Target, methionine aminopeptidase from the Parcubacteria group: MIAKTKKEIDILREGGRRLATHLQELSKMVKPGVTAHELEEKARAMVERDGDTPAFLHYRDSRAGDPYPSALCVSINDVIVHSPASENGGVIAEGDVVSLDFGIKHKGFYTDHAVTLIAGKKRDPKDEQMVKATYEATEAGIAAARLGNTTGDIGEAVEKVAKKYGLGFPKNLSGHGVGKKVHEEPHVPNYRDPRFDEPLEEGLVIAIEPMFARGSGDLYVDDDGHSYRTKDGSRTAHVEHTIIVTKNGPEILTKV
Starting binder, a nanobody: QVQLVESGGGLVQAGGSLRLSCAVSGRLSRFGAFGWFRQAPGKEREFVAGIIVWLDITYVADSAKGRFTISRDNAKNSVYLQMDSLKPEDTALYYCAADIFGYSTNVDDEDDYDYWGQGTQVTVSS

Predicted complex (target, then binder):
Amino acid sequence: MIAKTKKEIDILREGGRRLATHLQELSKMVKPGVTAHELEEKARAMVERDGDTPAFLHYRDSRAGDPYPSALCVSINDVIVHSPASENGGVIAEGDVVSLDFGIKHKGFYTDHAVTLIAGKKRDPKDEQMVKATYEATEAGIAAARLGNTTGDIGEAVEKVAKKYGLGFPKNLSGHGVGKKVHEEPHVPNYRDPRFDEPLEEGLVIAIEPMFARGSGDLYVDDDGHSYRTKDGSRTAHVEHTIIVTKNGPEILTKV
Amino acid sequence: QVQLVESGGGLVQAGGSLRLSCAVSGRLSRFGAFGWFRQAPGKEREFVAGIIVWLDITYVADSAKGRFTISRDNAKNSVYLQMDSLKPEDTALYYCAADIFGYSTNVDDEDDYDYWGQGTQVTVSS
Repeated sequence: MIAKTKKEIDILREGGRRLATHLQELSKMVKPGVTAHELEEKARAMVERDGDTPAFLHYRDSRAGDPYPSALCVSINDVIVHSPASENGGVIAEGDVVSLDFGIKHKGFYTDHAVTLIAGKKRDPKDEQMVKATYEATEAGIAAARLGNTTGDIGEAVEKVAKKYGLGFPKNLSGHGVGKKVHEEPHVPNYRDPRFDEPLEEGLVIAIEPMFARGSGDLYVDDDGHSYRTKDGSRTAHVEHTIIVTKNGPEILTKV
Repeated sequence: QVQLVESGGGLVQAGGSLRLSCAVSGRLSRFGAFGWFRQAPGKEREFVAGIIVWLDITYVADSAKGRFTISRDNAKNSVYLQMDSLKPEDTALYYCAADIFGYSTNVDDEDDYDYWGQGTQVTVSS
């Protein structure tokens, strides 16, 4: 959306703050032995307690698409995004790379946020580097989200970090506009893509979400019809913020 | 290289407050986590408080819970320890530490910290 009024912006700020608070609480639960189902139950309870609505639950990309079966995405290791936490029978293991992706609707407006952690003490240094690079790329993409720039400039900033660390990334997934719906125009690429080079306007609300893999980043959709998994089995990380473009630069909405 | 410089220590009466500062020679977002540790004479170094930078999640040791608060200022490249209701038992040399890869919930493990300051003395008189 393009937020035009102080009221719209204040609602987006509060929704983003609540969502970031929820992901902080969920992140504290990420330990060996915890199930994706336990994380889903906590996510639903927190949103219900606040009087908000889960953004992903029953979401459809099209009228013919299957509705998303959970409030929370818990994507582990070679699953890069969209693993439904209510349908995932997985138990978090020592050294797992765990991405939590969550969205809420607060007073009619959506925000979207994802974080990545490594569970336990036994961590692969290459996974640690990948997770660090994914956060660094998110920061770089946000810093590029200024008036006078385009969505292509965001993609270039993210891509430079991927190349710096020798990481793969999918070409068929992107960030997006957000606010009135959970997924809106524009596409926000994670690389310089000439097809998606939209001017950044004041008040534009977008999700910037780098997705990195230790391998090629080529994906397939798993048997559950939702989870994106690497074809080569390589481990992955996903980080996402919802931001608003202001005259003074980008403002992160999904922060405490 | 990376430098961490602690300041704000000193002598304070029991029940008083101090604010420790850790000046970092670079952007805080370069690191996954920061921690404050302390070592009293004749004791092992122990965790006091920590912060996971990207997530902005804070942890405080049980001995300091409700009295100490860790925070940061990205613009000043600084990490802080606000210490309230100080006790003689808080007398120690206080260290700031940084962990490049602090993307887990194990912020209290000193072995994970790559860079350490020289420390600042806090002395709490009864």

Methionine aminopeptidases remove the first methionine from newly made proteins. The binding site here combines a helix carrying the target's Glu128, Val131, Lys132, Tyr135 and Glu139, a second helix with Gln24 and Lys28, a strand with Val115, Leu117 and Ile118, and a loop from Gly120 to Arg123. It is greasy in the middle, with many positive charges around it. All structures and binding effects described here are model predictions, not experimental findings.

Residues are numbered sequentially along each chain. The nanobody's first binding loop (CDR1) reaches the target's Lys132 and Glu139. In the second (CDR2), Trp54 lies on Tyr135, Leu55 sits against Val115 and Leu117, and Ile57 rests on Gln24 and Lys28. In the third (CDR3), Tyr103 pairs backbone to backbone with Ile118, while Asp112 forms a salt bridge with Arg123. Each variant below is compared with the parent, the best design so far.

The first variant carries Leu55His, in CDR2. In the parent, Leu55 packs against the target's Val115 and Leu117, and its backbone hydrogen-bonds to Gln24. The substitution is predicted to destabilize the complex, so the parent stands. The model gives no reliable placement for the variant, so its new contacts can't be read. A likely reason is that histidine is more polar than leucine and suits this greasy patch less well.

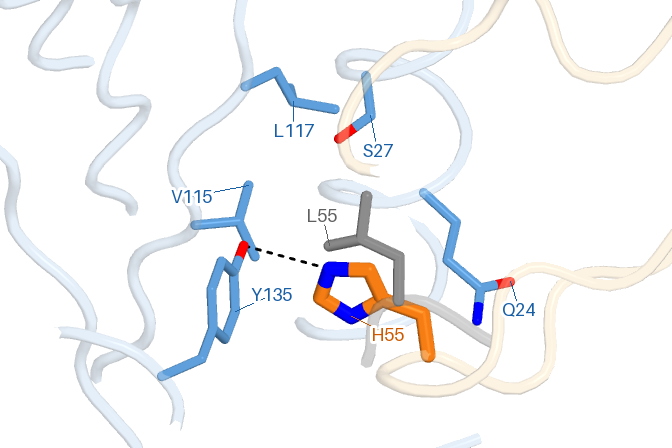
Close-up of Leu55His, with the old side chain in gray, the new one in orange and the target's Gln24, Val115, Leu117 and Tyr135 in blue. Throughout, dashed lines are the polar contacts of just the one model drawn; a bond that most other predictions lack is treated as absent in the text.

The next variant combines Arg27Gln in CDR1 with Tyr103Met in CDR3. Arg27 only grazes the target's Glu139, while Tyr103 packs on Val131, Lys132 and Tyr135 and pairs with Ile118 through its backbone. Together the substitutions are predicted to be harmless, with no gain, and the parent is kept. Gln27 has no lasting contact. Met103 keeps the backbone pairing and the packing on Val131 and Tyr135 but leaves Lys132. Perhaps methionine, also large and greasy, can replace much of the tyrosine's packing.

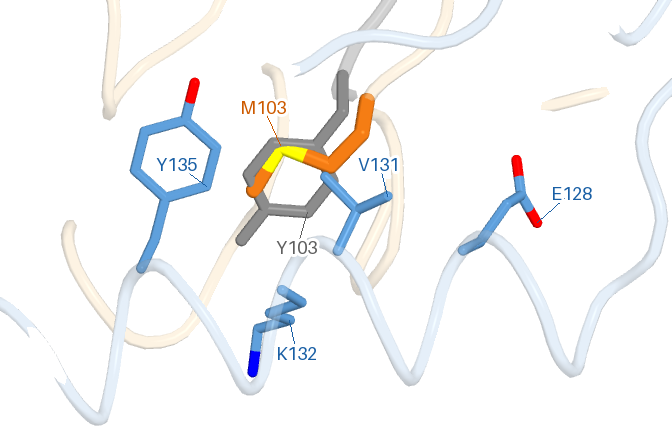
Close-up of Tyr103Met beside the target's Glu128, Val131, Lys132 and Tyr135.

Phe101Lys/Asp109Asn changes two CDR3 positions. Phe101 packs on the target's Glu128 and Lys132, and Asp109 lies at the edge of contact with Lys121. Predicted binding is weaker, and neither substitution is carried forward. The variant's pose is too uncertain to show what replaces the old contacts. Both changes make the binder more positive near target lysines, which may explain the loss, though the pair can't be separated.

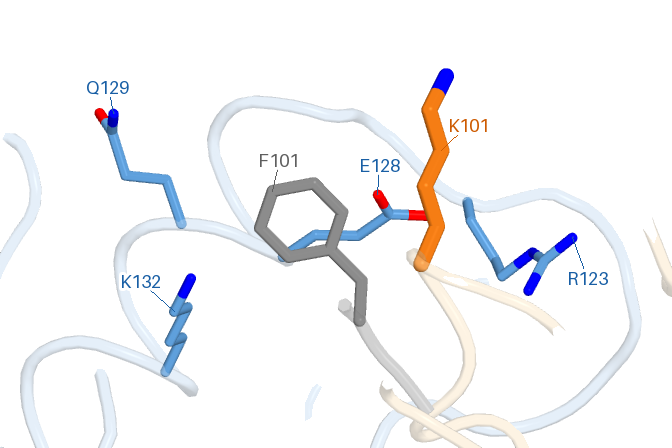
Close-up of Phe101Lys beside the target's Arg123, Glu128, Gln129 and Lys132.

Phe31Ser is a CDR1 substitution at a residue with no lasting contact with the target. The variant ranks worse than the parent, which remains in place. There is no dependable pose for Ser31, and the parent's contacts don't explain the result.

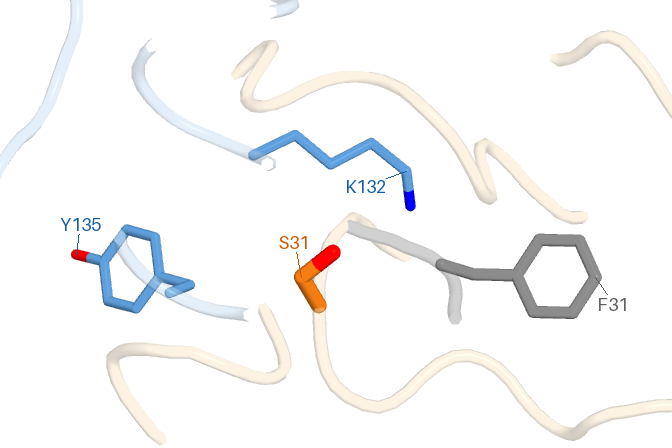
Close-up of Phe31Ser, laid onto the earlier design's pose, near the target's Lys132 and Tyr135.

Leu55Val returns to the CDR2 leucine that packs on the target's Val115 and Leu117. This variant is expected to be a weaker binder, and Leu55 stays in the parent. Again the model doesn't settle on a pose. Valine is greasy too, but it is smaller, so it may fill the space against the strand less completely.

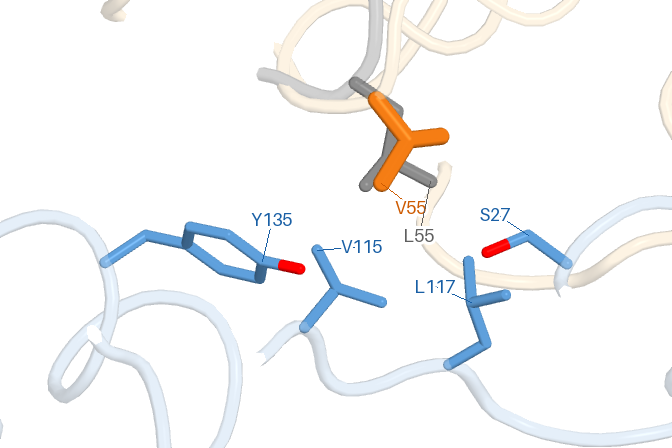
Close-up of Leu55Val beside the target's Ser27, Val115, Leu117 and Tyr135.

Tyr59Glu sits near the end of CDR2, where Tyr59 makes only marginal contact with the target's Lys28. The substitution is predicted to be harmful, and the parent is unchanged. An acid near a lysine might look favorable on charge alone, yet the prediction goes the other way. With no trustworthy pose for Glu59, the contacts offer no explanation.

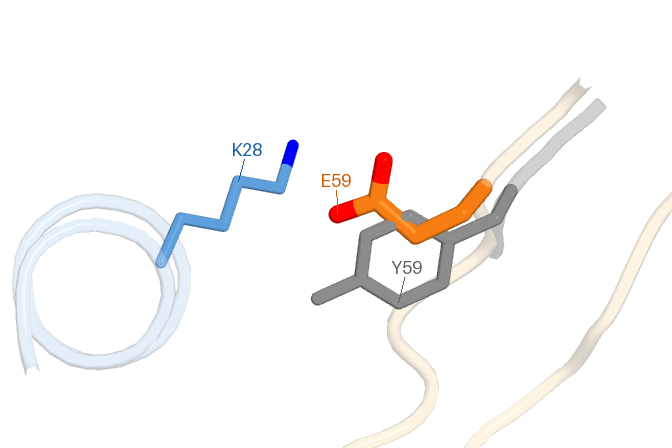
Close-up of Tyr59Glu beside the target's Lys28.

Trp54Tyr trades one CDR2 aromatic for another. Trp54 packs on the target's Tyr135. Predicted binding is essentially unchanged, and the parent keeps its tryptophan. Tyr54 still packs on Tyr135, which may be why little is lost. Elsewhere, the binder's Asp99 gains a salt bridge with Lys122, and the side chains of Ser104 and Thr105 gain hydrogen bonds to the backbone of Gly120 and Val30. In exchange, Asn106 loses its hydrogen bond to the Gly120 backbone and Asp112 its salt bridge with Arg123.

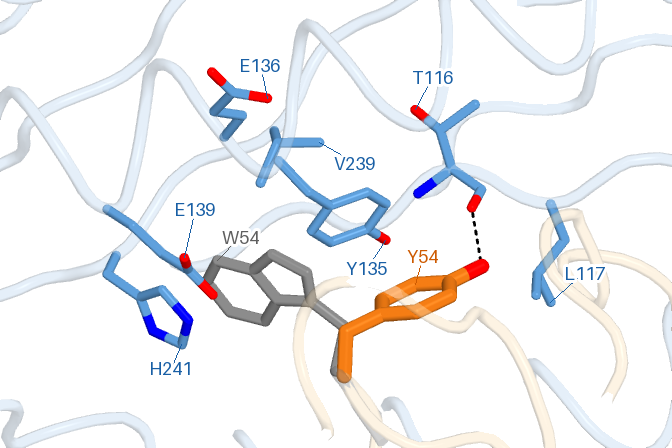
Close-up of Trp54Tyr beside the target's Leu117, Tyr135, Glu136 and Glu139.

Arg27Phe revisits the CDR1 arginine that grazes the target's Glu139. The variant is predicted to bind less well than the parent, which is retained. No clear pose emerges for Phe27. Loss of the positive charge is a poor explanation by itself, since Arg27Gln also removes it and is tolerated alongside Tyr103Met. A large greasy side chain may simply be unwelcome here.

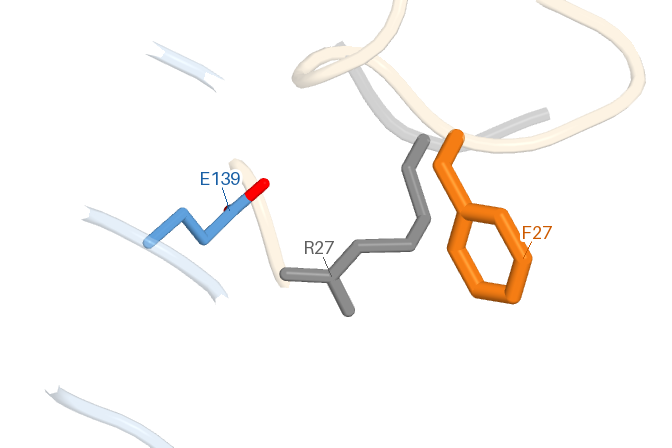
Close-up of Arg27Phe, laid onto the earlier design's pose, beside the target's Glu139.

Asp112Asn acts on the CDR3 residue that forms a salt bridge with the target's Arg123. The substitution is predicted to destabilize the complex, and Asp112 remains. The variant's contacts can't be read with confidence. Asparagine has no negative charge, so it can't form that salt bridge, which is the likeliest cause.

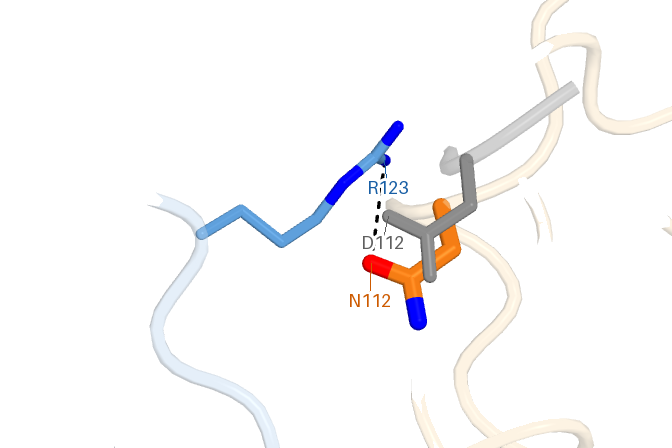
Close-up of Asp112Asn beside the target's Arg123.

Tyr59Asp places the shorter acid at the CDR2 position that brushes the target's Lys28. It ranks worse, and Tyr59 is kept. The model can't place Asp59 reliably either. As with Tyr59Glu, a possible attraction to Lys28 doesn't translate into stronger predicted binding, and the contacts don't say why.

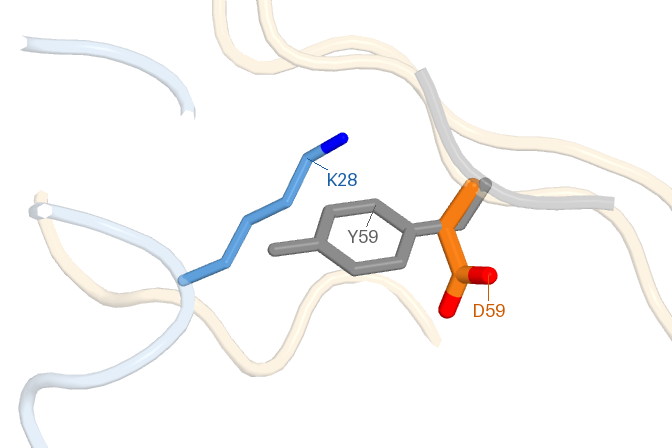
Close-up of Tyr59Asp beside the target's Lys28.

Ile57Leu exchanges two greasy CDR2 side chains of equal size but different shape. Ile57 packs on the target's Gln24 and Lys28. Predicted binding is stronger, and the variant becomes the new parent. Leu57 touches the same two residues, so the local contacts alone don't account for the gain. In CDR3, Asp99 gains a salt bridge with Lys122, the Phe101 backbone hydrogen-bonds to Lys122, and the Ser104 side chain to the backbone of Gly120. Asn106 loses its hydrogen bond to Gly120 and its packing on Lys121, and Asp112 loses its salt bridge with Arg123.

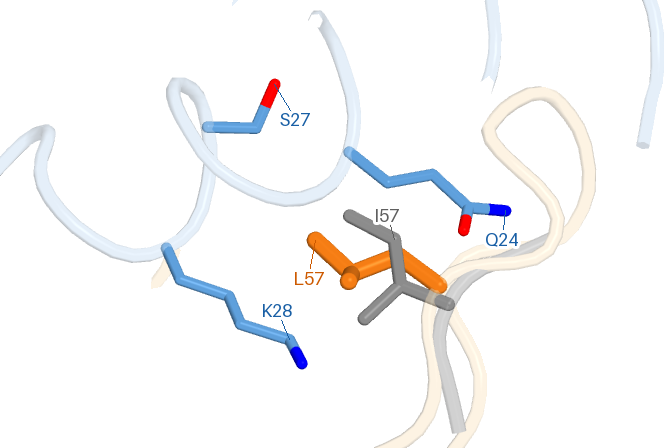
Close-up of Ile57Leu beside the target's Gln24, Ser27 and Lys28.

Leu55Ser/Ile100Val is built on the parent with Leu57. Leu55 packs on the target's Val115 and Leu117, with its backbone hydrogen-bonded to Gln24, and Ile100, in CDR3, packs on Lys132. The pair is predicted to be severely harmful, and the parent holds. No reliable pose is available. Both substitutions shrink a greasy side chain, and serine is also polar, so lost packing is a plausible cause, but the two effects can't be divided.

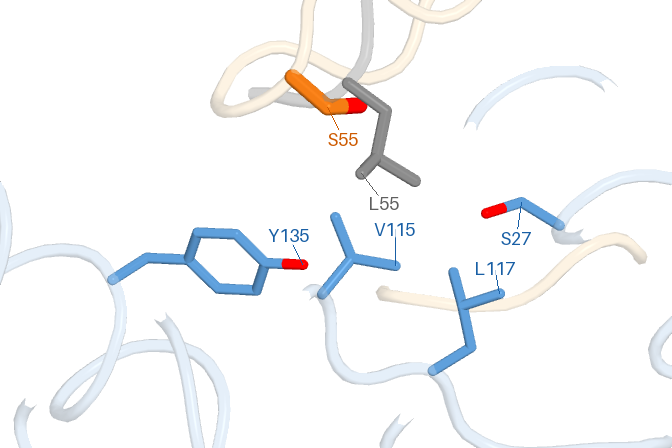
Close-up of Leu55Ser beside the target's Ser27, Val115, Leu117 and Tyr135.

Trp54Tyr/Asn106Asp joins a CDR2 change to one in CDR3. In this parent, Trp54 packs on the target's Tyr135 and Glu139, and Asn106 on Gly120. The variant is expected to be a stronger binder and becomes the parent, carrying both substitutions. Tyr54 keeps Tyr135 but not Glu139, while Asp106 forms a salt bridge with Lys31. Some contacts disappear: Leu55 with Leu117, Leu57 with Gln24, and the Phe101 backbone with Lys122. The new acid's attraction to lysine may help. Trp54Tyr alone is neutral in the starting design, but the background differs here, so the credit remains shared.

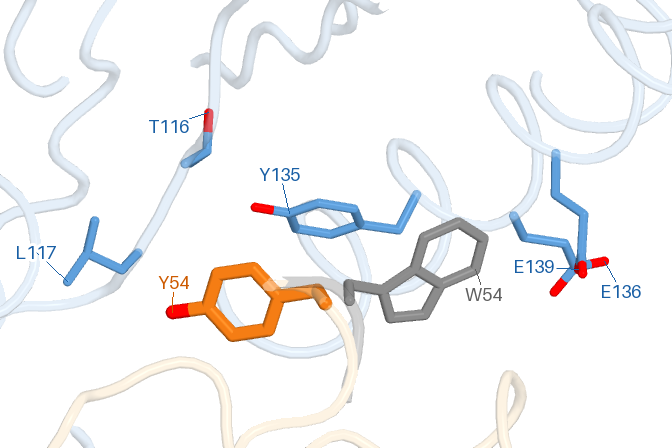
Close-up of Trp54Tyr in the paired variant, beside the target's Leu117, Tyr135, Glu136 and Glu139.

Tyr54Ala cuts the CDR2 side chain that packs on the target's Tyr135 down to a single methyl group. The variant ranks better than its parent and replaces it. Ala54 still touches Tyr135. Leu55 now packs on both Leu117 and Tyr135, and Leu57 regains Gln24, although Asp106 loses its salt bridge with Lys31. The smaller residue may leave room for its leucine neighbors to settle against the target.

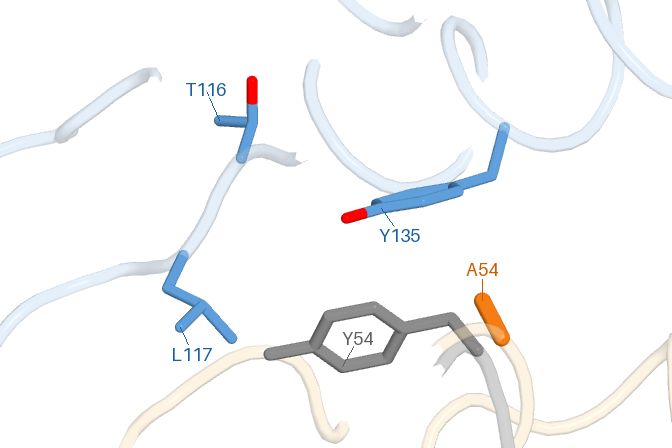
Close-up of Tyr54Ala beside the target's Thr116, Leu117 and Tyr135.

Tyr103Phe removes only a hydroxyl group from the central CDR3 tyrosine, which packs on the target's Val131, Lys132 and Tyr135 and pairs with Ile118 through its backbone. Predicted binding is much weaker, so the parent keeps Tyr103. Yet Phe103 shows the same contacts as before, which leaves the drop unexplained. The missing hydroxyl is not a sufficient answer, because Met103 lacks it too and is tolerated in the starting design alongside Arg27Gln.

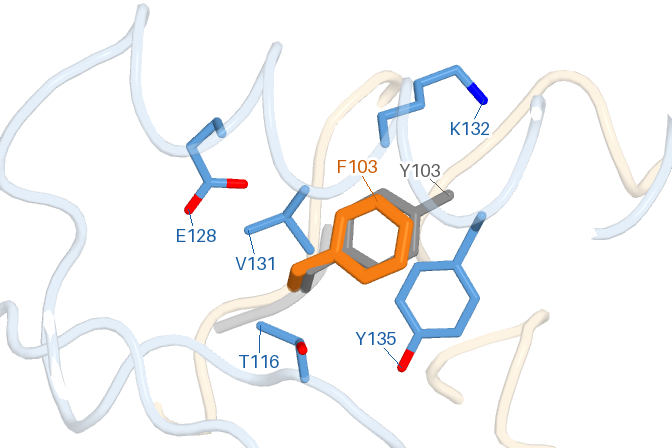
Close-up of Tyr103Phe beside the target's Glu128, Val131, Lys132 and Tyr135.

The best design overall is therefore the parent carrying Trp54Ala, Ile57Leu and Asn106Asp relative to the start. It is predicted to bind far more strongly than the starting nanobody, with moderate confidence in the modelled interface.

Final binder: QVQLVESGGGLVQAGGSLRLSCAVSGRLSRFGAFGWFRQAPGKEREFVAGIIVALDLTYVADSAKGRFTISRDNAKNSVYLQMDSLKPEDTALYYCAADIFGYSTDVDDEDDYDYWGQGTQVTVSS

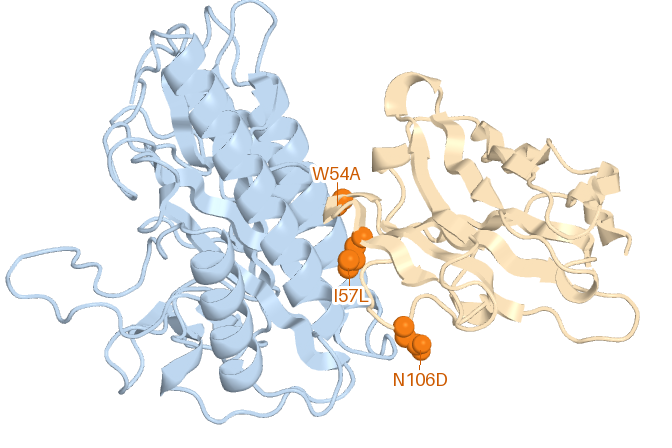
The whole final complex, with the target in pale blue, the binder in pale orange, and the side chains of Ala54, Leu57 and Asp106 as orange spheres.

For this target, the predictions favor a greasy CDR2 centered on Leu55, which faces Val115, Leu117 and Tyr135; histidine, valine and, in a pair, serine all fare worse there. Leucine is preferred to isoleucine at 57, against Gln24 and Lys28. Position 54 needs no large aromatic, and alanine does best in the improved background.

In CDR3, the predictions favor keeping Tyr103, although methionine is tolerated in one pair. Phe101 and Ile100 supply packing near Lys132, but their substitutions are tested only in pairs. Acids suit the lysine- and arginine-rich loop: Asp112 is worth keeping, even though its salt bridge with Arg123 is absent from the final model, and Asp106 is promising but never isolated.

What to avoid is polar or shortened side chains at 55, acids at 59, phenylalanine at 27 and serine at 31. The last three warnings rest on predicted outcomes more than on visible contacts.